The target was a type II toxin-antitoxin system RelE/ParE family toxin from Chitinophagaceae.

Target sequence: MSYKIEFHPEALKEIQESYSWYEDRSAGLGKRFIEAIDYRLSLILNDPERYPKKKASYREISIHIFPYIIIYEILKKEKIILVYYVFHMKKNPKRKFRRSSK

Starting antibody Fv, with heavy (HC) and light (LC) chains each numbered sequentially: VH: QVQLKQSGAELVRPGASVKLSCKASGYQEHPLIMNWLKKRPGQGLEWIARIFLILGAIYYNENFKDKATLTAEKSSSNVYMQLSSLTSEDSAVYFCAREEPDEKVYYGSTLQVWGTGTTVTVSS VL: DIVMTQSQKFMSTSGGDRVSITCKTSQNAGQNIAWFQQKPGQSPKLLIYSFGTRATGVSDRFTGSGSGTEFIFTISYAQSEDLADYFCHQDFGDPLTFGAGTKLELK

Predicted starting complex, target first:
């Protein structure tokens, strides 16, 4: 059983904006941020159901050394892990459920 | 267990392009972060670029931005690097190397797994 | 760019002696310093990462130390299989950079 990760377009935009922000603060910090995200995504790919659902069908995983969470859904029939947000913990939580898989 | 297989040696003319390949084999449960590096005799290694296959993000050394183009086939774990407008300065051994993240090392991973290298010779 | 400087291009050993190689960084790279060994015709081999941590399967004859912008790689007693190029590397930030290397040769 092999899953693929797909991203909501706004999630990719959030990642790139955060990367740029961190690089502006300290060279190499954006690189660390992307590596931390990529590592967490690999954990999800290796064991998609490891992390419990938090609200409805959504799941969350914390990025260990950055104040962000990855919010995703497992579409089992399609074998897709759909990432909706890479969300800063201090931002308004109501925004994290506005997006849909379609 | 994890191995990186690189394409064979290339003899090319100035001004041409060449496309080098690197294939990961073994198991795929680790993040696939592939780097390309250049080694010329008597010089240190030069980092060319990195690709994050899950994200699809590619980051280039500014010195190679107009020289190298990375692409990938996610289904086969093949990463490619095209070198364009070749000159004698591009004659080198090119390595692919995979980062092996340690879940307890927060300051990044290191280049643990290396390909065998591809020699590119640009002849006049 | 973080410049990695190895001032010694060559070092000689008679066998059994202690060999130390210094790497200086042009700015602070944290603890993200690695040391590689490369023998002729082979790919680089990681020996030390996080400035002082040995990679799996690496002999305890190889050690790394240092802080700030100065790092030292040491072979406690050199053997014939240690004849190689050794170079430092930083993975703190892009672009990734490497020292030019130090070749360990027989005296």

Every structure and outcome here is a computer prediction, not a laboratory measurement.

## Mutant 1: HC 32

Carrying HC Leu32→Arg, the binder was predicted to attach far more firmly than the starting design. In CDR-H1, leucine had only grazed target Asp38, whereas arginine formed a salt bridge with it and rested against target Ser42. Pairing a long, positive side chain with that carboxylate probably drove the gain, despite some lost hydrogen bonds elsewhere. This mutant became the current lead.

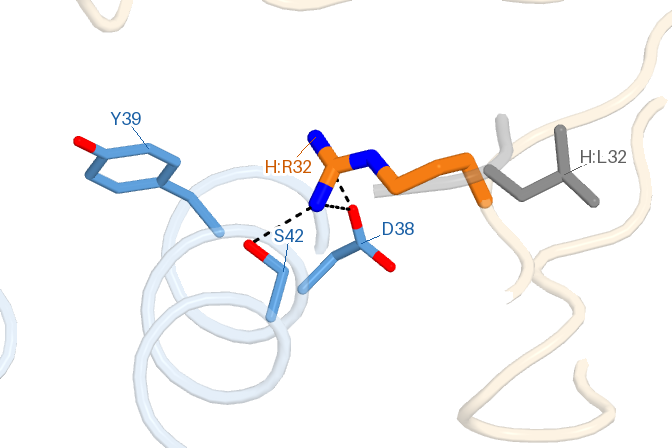
HC Leu32→Arg, with the old side chain in gray, the new in orange, and target Asp38, Tyr39 and Ser42 in blue. Each close-up shows one of several predicted models, with close polar atoms joined by dashes; the text follows the consensus of the predictions, so the two can differ.

## Mutant 2: HC 30

For HC His30→Asn, the computed result was a gain in binding over the current lead. The CDR-H1 histidine had lain against target Leu45, while asparagine made no lasting contact, so the contacts did not explain the improvement. The mutation was carried forward alongside HC Arg32.

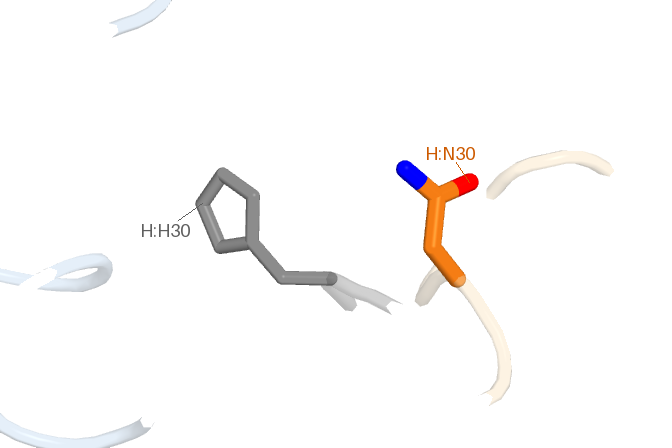
HC His30→Asn, with the old binder overlaid on the new pose and no target residue near enough to draw.

## Mutant 3: HC 29, HC 101 and LC 91

Were the binder to take on HC Glu29→Phe, HC Pro101→Tyr and LC Asp91→Ser, its predicted binding would hardly change. In CDR-H3, tyrosine reached target Glu35, Ala36 and Tyr39, where proline had had no stable contact. HC 29 stayed unengaged, and LC Ser91 kept the backbone hydrogen bond to target Lys31. The added contact brought no net benefit, and the current lead stood.

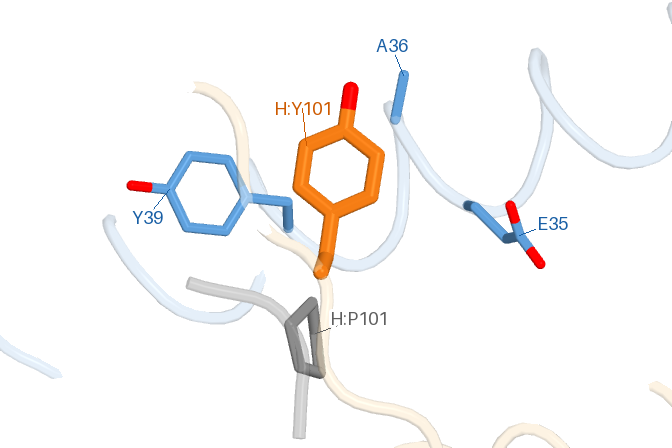
HC Pro101→Tyr beside target Glu35, Ala36 and Tyr39.

## Mutant 4: HC 109

For the HC Ser109→Thr mutant, predicted affinity fell relative to the current lead. Neither residue held a contact with the target, but elsewhere in CDR-H3, HC Glu103 and HC Val105 stopped packing against target Tyr39 and Glu35, respectively. Threonine's branched side chain may have disturbed the loop. It was not kept.

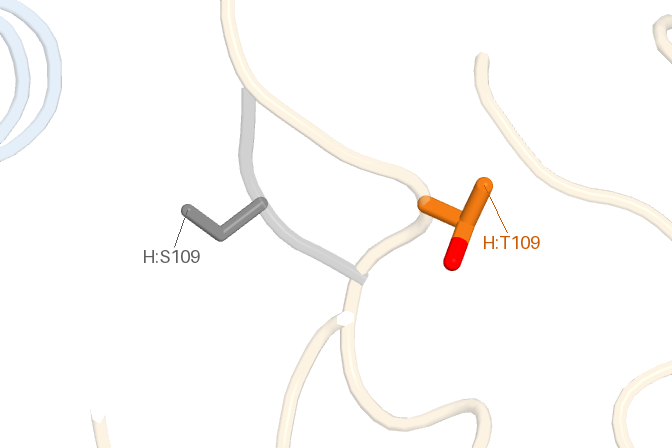
HC Ser109→Thr, with the old binder overlaid on the new pose and no target residue within drawing range.

## Mutant 5: HC 52

Following HC Phe52→Ile, modelled binding was sharply reduced. The CDR-H2 ring had covered target Ile34, Glu35 and Asp38 along a helix. Isoleucine kept Ile34 and reached target Tyr19, but gave up both acidic residues, and the binder shifted. A broad, flat side chain seemed to suit this surface better than a compact, branched one, and phenylalanine stayed.

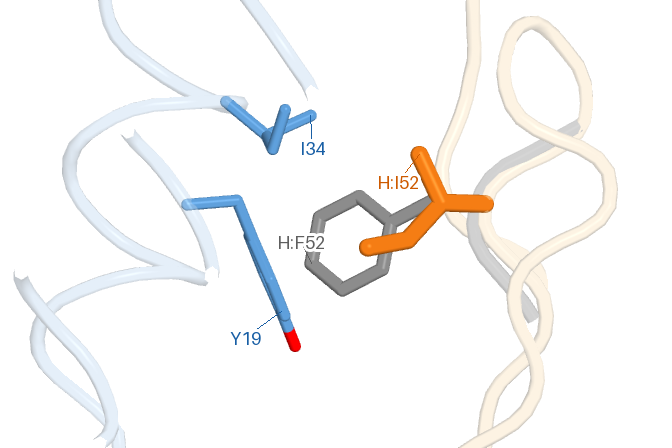
HC Phe52→Ile near target Tyr19 and Ile34, with the old binder overlaid on the new pose.

## Mutant 6: HC 29

Carrying HC Glu29→Phe alone, the binder was expected to attach about as firmly as the current lead. Neither side chain engaged the target consistently, which probably explains why trading a charge for an aromatic ring mattered so little. The current lead was unchanged.

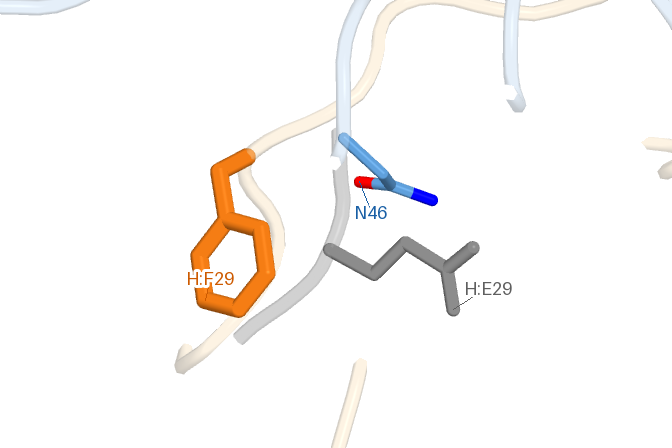
HC Glu29→Phe near target Asn46.

## Mutant 7: HC 31, HC 54 and HC 106

With HC Pro31→Ser, HC Ile54→Ser and HC Tyr106→Asp, the computed result was a large loss of binding. HC Ile54, in CDR-H2, had nestled among target Ile5, Leu41, Ser42 and Leu45, whereas serine only brushed Ile5 and Asp38. HC Asp106 lost tyrosine's contact with target Ile65, and HC 31 was unengaged either way. Stripping away nonpolar surface was the likely cost, though this discarded mutant could not apportion it.

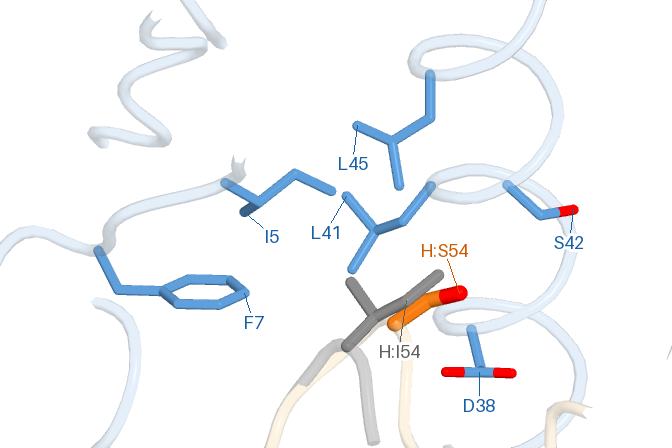
HC Ile54→Ser among target Ile5, Phe7, Asp38, Leu41, Ser42 and Leu45.

## Mutant 8: HC 50, HC 106 and LC 92

Were the binder to adopt HC Arg50→Leu, HC Tyr106→Met and LC Phe92→Tyr, predicted binding would be much weaker. Leucine removed the positive charge beside target Lys31 while still touching it. However, methionine only skimmed target Ile65, and LC Tyr92 lost phenylalanine's packing and backbone hydrogen bond with target Arg32. The binder also moved. Any relief of repulsion was apparently outweighed, and all three were dropped.

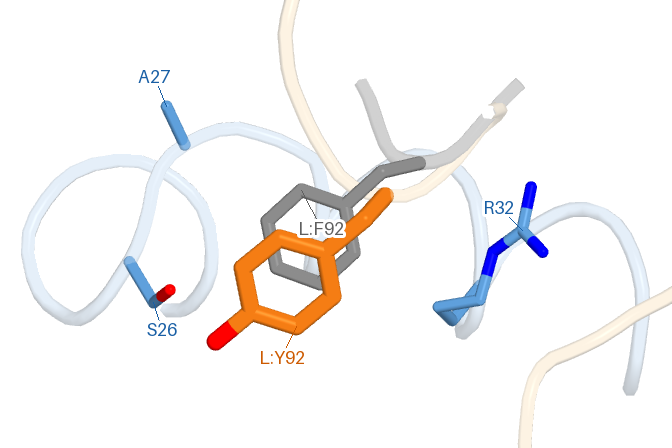
LC Phe92→Tyr beside target Ser26, Ala27 and Arg32.

## Mutant 9: HC 54

For HC Ile54→Ser alone, predicted affinity fell steeply. Isoleucine's close packing gave way to glancing contacts with target Ile5, Phe7, Asp38 and Leu41, and the pose shifted, pulling HC Arg32 off target Ser42. A small, polar side chain presumably could not fill this largely hydrophobic patch between strand and helix. The rejected mutation was enough by itself to cause a large loss like mutant 7's.

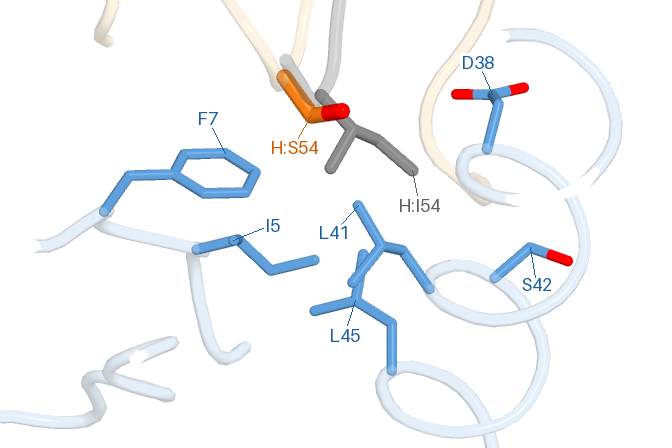
HC Ile54→Ser facing target Ile5, Phe7, Leu41 and Leu45.

## Mutant 10: HC 59

Following HC Tyr59→Ala, modelled binding was greatly reduced. The CDR-H2 tyrosine had leaned on target Tyr19 and Ile34, and alanine held neither. The binder shifted, and HC Phe52 came away from target Glu35 and Asp38, suggesting that the tyrosine also helped seat its neighbours. It was retained.

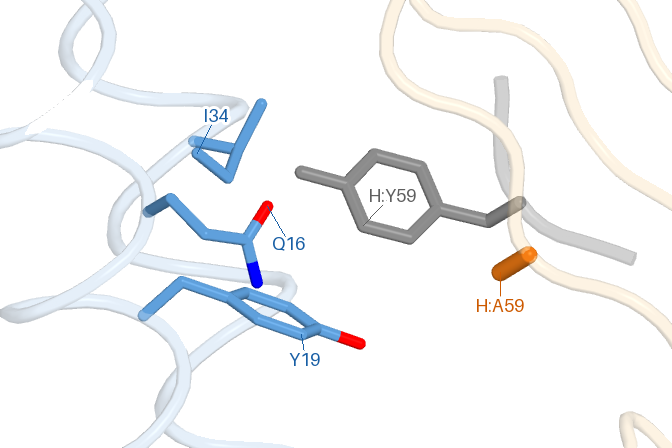
HC Tyr59→Ala near target Gln16, Tyr19 and Ile34.

## Mutant 11: HC 55

Carrying HC Leu55→Ile, the binder was predicted to hold on with much the same firmness. Leucine had met target Phe7, Ile37 and Leu41. Isoleucine kept the latter two and exchanged Phe7 for target Ile34 and Asp38. This CDR-H2 site seemed to accept either shape of aliphatic side chain, and the current lead kept leucine.

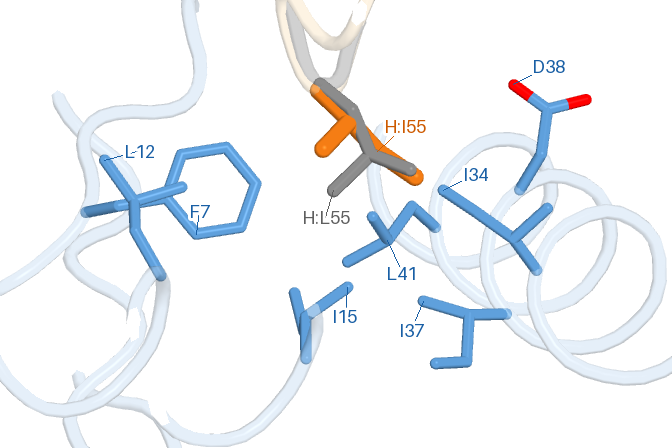
HC Leu55→Ile among target Phe7, Ile34, Ile37, Asp38 and Leu41.

## Mutant 12: HC 32, HC 54 and LC 92

For HC Arg32→Leu, HC Ile54→Leu and LC Phe92→Tyr together, the computed result was a heavy loss of binding. Reverting HC 32 removed the salt bridge to target Asp38, and HC Leu54 kept only target Ile5 from isoleucine's patch. LC Tyr92 this time preserved the contacts with target Arg32. The reversion was a likely contributor, given mutant 1, but the individual costs were not separated. None was kept.

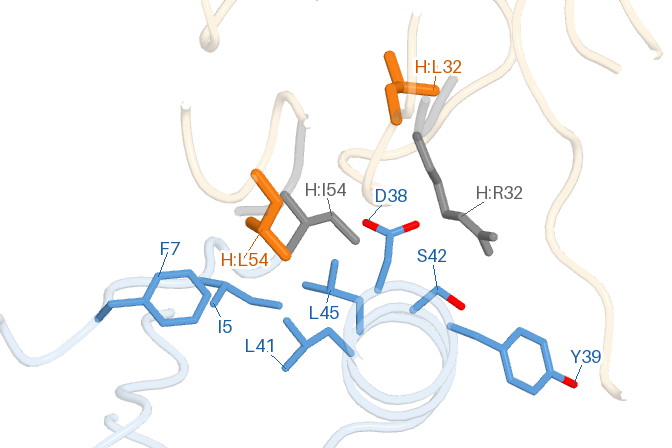
HC Ile54→Leu and HC Arg32→Leu with target Ile5, Asp38, Leu41, Ser42 and Leu45.

## Mutant 13: LC 92

Were the binder to take on LC Phe92→Trp, no real change in binding would be expected. In CDR-L3, tryptophan preserved the packing and backbone hydrogen bond with target Arg32 and added a hydrogen bond to the backbone of target Ala27. The larger ring apparently fitted without offering an advantage, so the current lead stood.

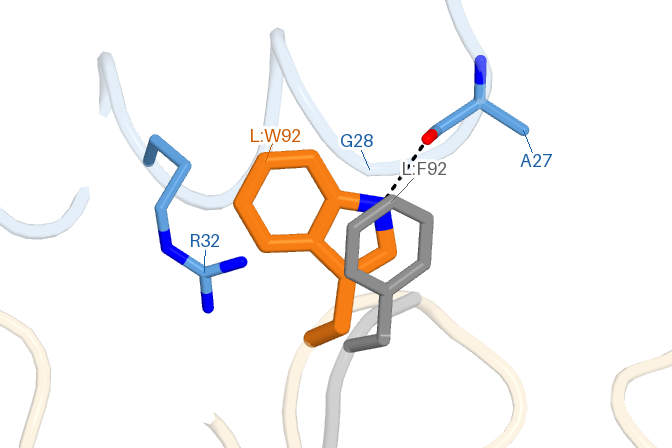
LC Phe92→Trp beside target Ala27, Gly28 and Arg32.

## Mutant 14: LC 94

For the LC Asp94→Gly mutant, predicted affinity dropped sharply. The CDR-L3 aspartate had only lightly touched target Tyr19 and Lys31, and glycine just grazed target Ala27. Such faint contacts did not account for the loss, although aspartate may have shaped the loop or offered a useful charge near Lys31. Glycine was rejected.

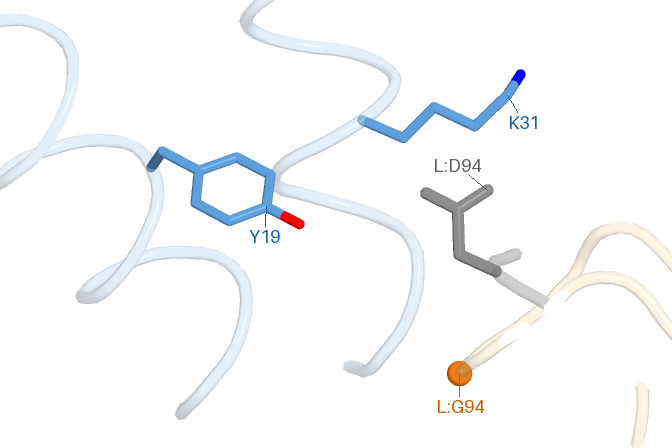
LC Asp94→Gly near target Tyr19 and Lys31.

## Mutant 15: HC 54, LC 32 and LC 94

Following HC Ile54→Tyr, LC Asn32→Leu and LC Asp94→Glu, predicted binding was severely reduced. No reliable pose emerged, so the new contacts were unknown. Tyrosine may have been too bulky for the patch around target Leu41, but the LC mutations, which replaced residues lightly touching target Arg32 and Lys31, could also have been responsible. The set was discarded.

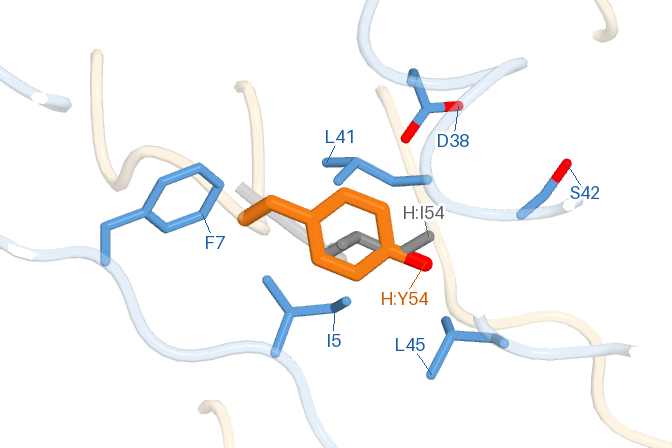
HC Ile54→Tyr with target Ile5, Phe7, Leu41 and Leu45.

## Mutant 16: LC 94

Carrying LC Asp94→Thr, the binder was predicted to attach far less firmly. Its placement on the target was too uncertain to read contacts from. Since both glycine and threonine had fared badly, flexibility alone seemed an unlikely explanation, and aspartate's charge or particular geometry may have mattered. Aspartate stayed.

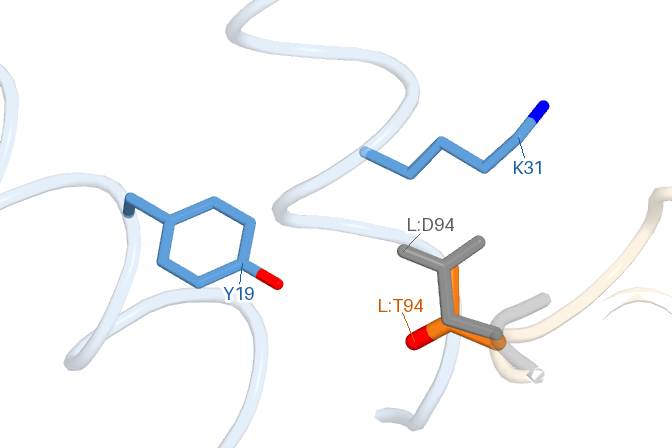
LC Asp94→Thr overlaid on the earlier design's pose, near target Tyr19 and Lys31.

## Mutant 17: HC 33, HC 50 and HC 59

With HC Ile33→Leu, HC Arg50→Tyr and HC Tyr59→Ser, the computed result was a large loss of binding, with no dependable pose. The original residues had rested on target Asp38, on Lys31, and on Tyr19 and Ile34, respectively. Removing the HC 59 ring echoed mutant 10, but the other mutations could not be judged separately. None went forward.

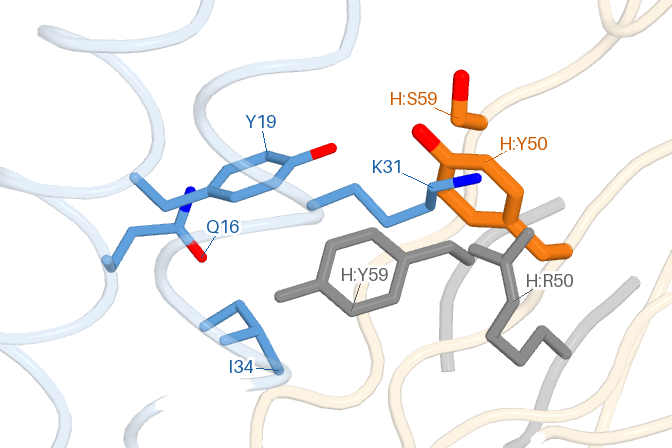
HC Arg50→Tyr and HC Tyr59→Ser with target Gln16, Tyr19, Lys31 and Ile34.

## Mutant 18: HC 29, HC 101 and LC 93

Were the binder to adopt HC Glu29→Phe, HC Pro101→Tyr and LC Gly93→Val, predicted binding would improve. HC Tyr101 again lay across target Glu35, Ala36 and Tyr39, and HC Phe29 stayed unengaged. In CDR-L3, valine packed against target Ala27, where glycine had only skirted target Gly28 and Lys31. The same HC pair had brought no gain with LC Ser91 in mutant 3, hinting that valine's added nonpolar contact helped, but it was never tested alone. All three entered the current lead.

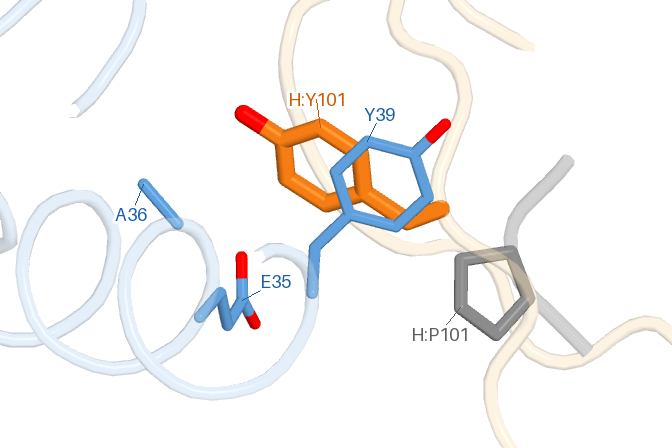
HC Pro101→Tyr against target Glu35, Ala36 and Tyr39.

## What the predictions favored

Mutant 18 was the best design overall, with a confidently modelled interface and far stronger predicted binding than the start. It carried HC Glu29→Phe, HC His30→Asn, HC Leu32→Arg, HC Pro101→Tyr and LC Gly93→Val.

Final sequence: VH: QVQLKQSGAELVRPGASVKLSCKASGYQFNPRIMNWLKKRPGQGLEWIARIFLILGAIYYNENFKDKATLTAEKSSSNVYMQLSSLTSEDSAVYFCAREEYDEKVYYGSTLQVWGTGTTVTVSS VL: DIVMTQSQKFMSTSGGDRVSITCKTSQNAGQNIAWFQQKPGQSPKLLIYSFGTRATGVSDRFTGSGSGTEFIFTISYAQSEDLADYFCHQDFVDPLTFGAGTKLELK

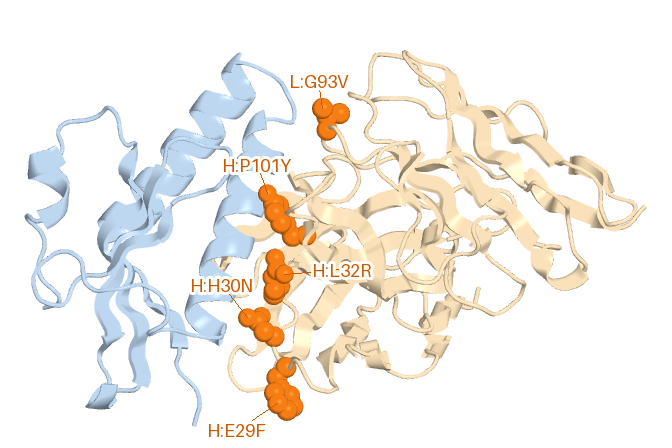
The final complex, with the target pale blue, the binder pale orange and side chains that differ from the start as orange spheres.

The predictions favored a hydrophobic CDR-H2 set against the target's helical face and adjoining strand. That meant isoleucine at HC 54 for target Ile5, Phe7 and Leu41, leucine or isoleucine at HC 55, and aromatic rings at HC 52 and HC 59 around target Ile34 and Tyr19. Beside this core, they favored arginine at HC 32 to pair with target Asp38.

At the edges, LC 92 accepted phenylalanine or tryptophan, and LC 94 did best as aspartate. HC Asn30 helped for no visible reason, HC 29 appeared indifferent, and HC Tyr101 and LC Val93 were supported only in combination. Like charges remained between HC Arg50 and target Lys31 and between HC Glu99 and target Glu35, but neither was probed alone.

The changes the predictions argued against were shrinking HC 52, 54 or 59, giving up the salt bridge to target Asp38, and assuming that residues with little direct contact, such as LC Asp94 and HC Ser109, were free to vary.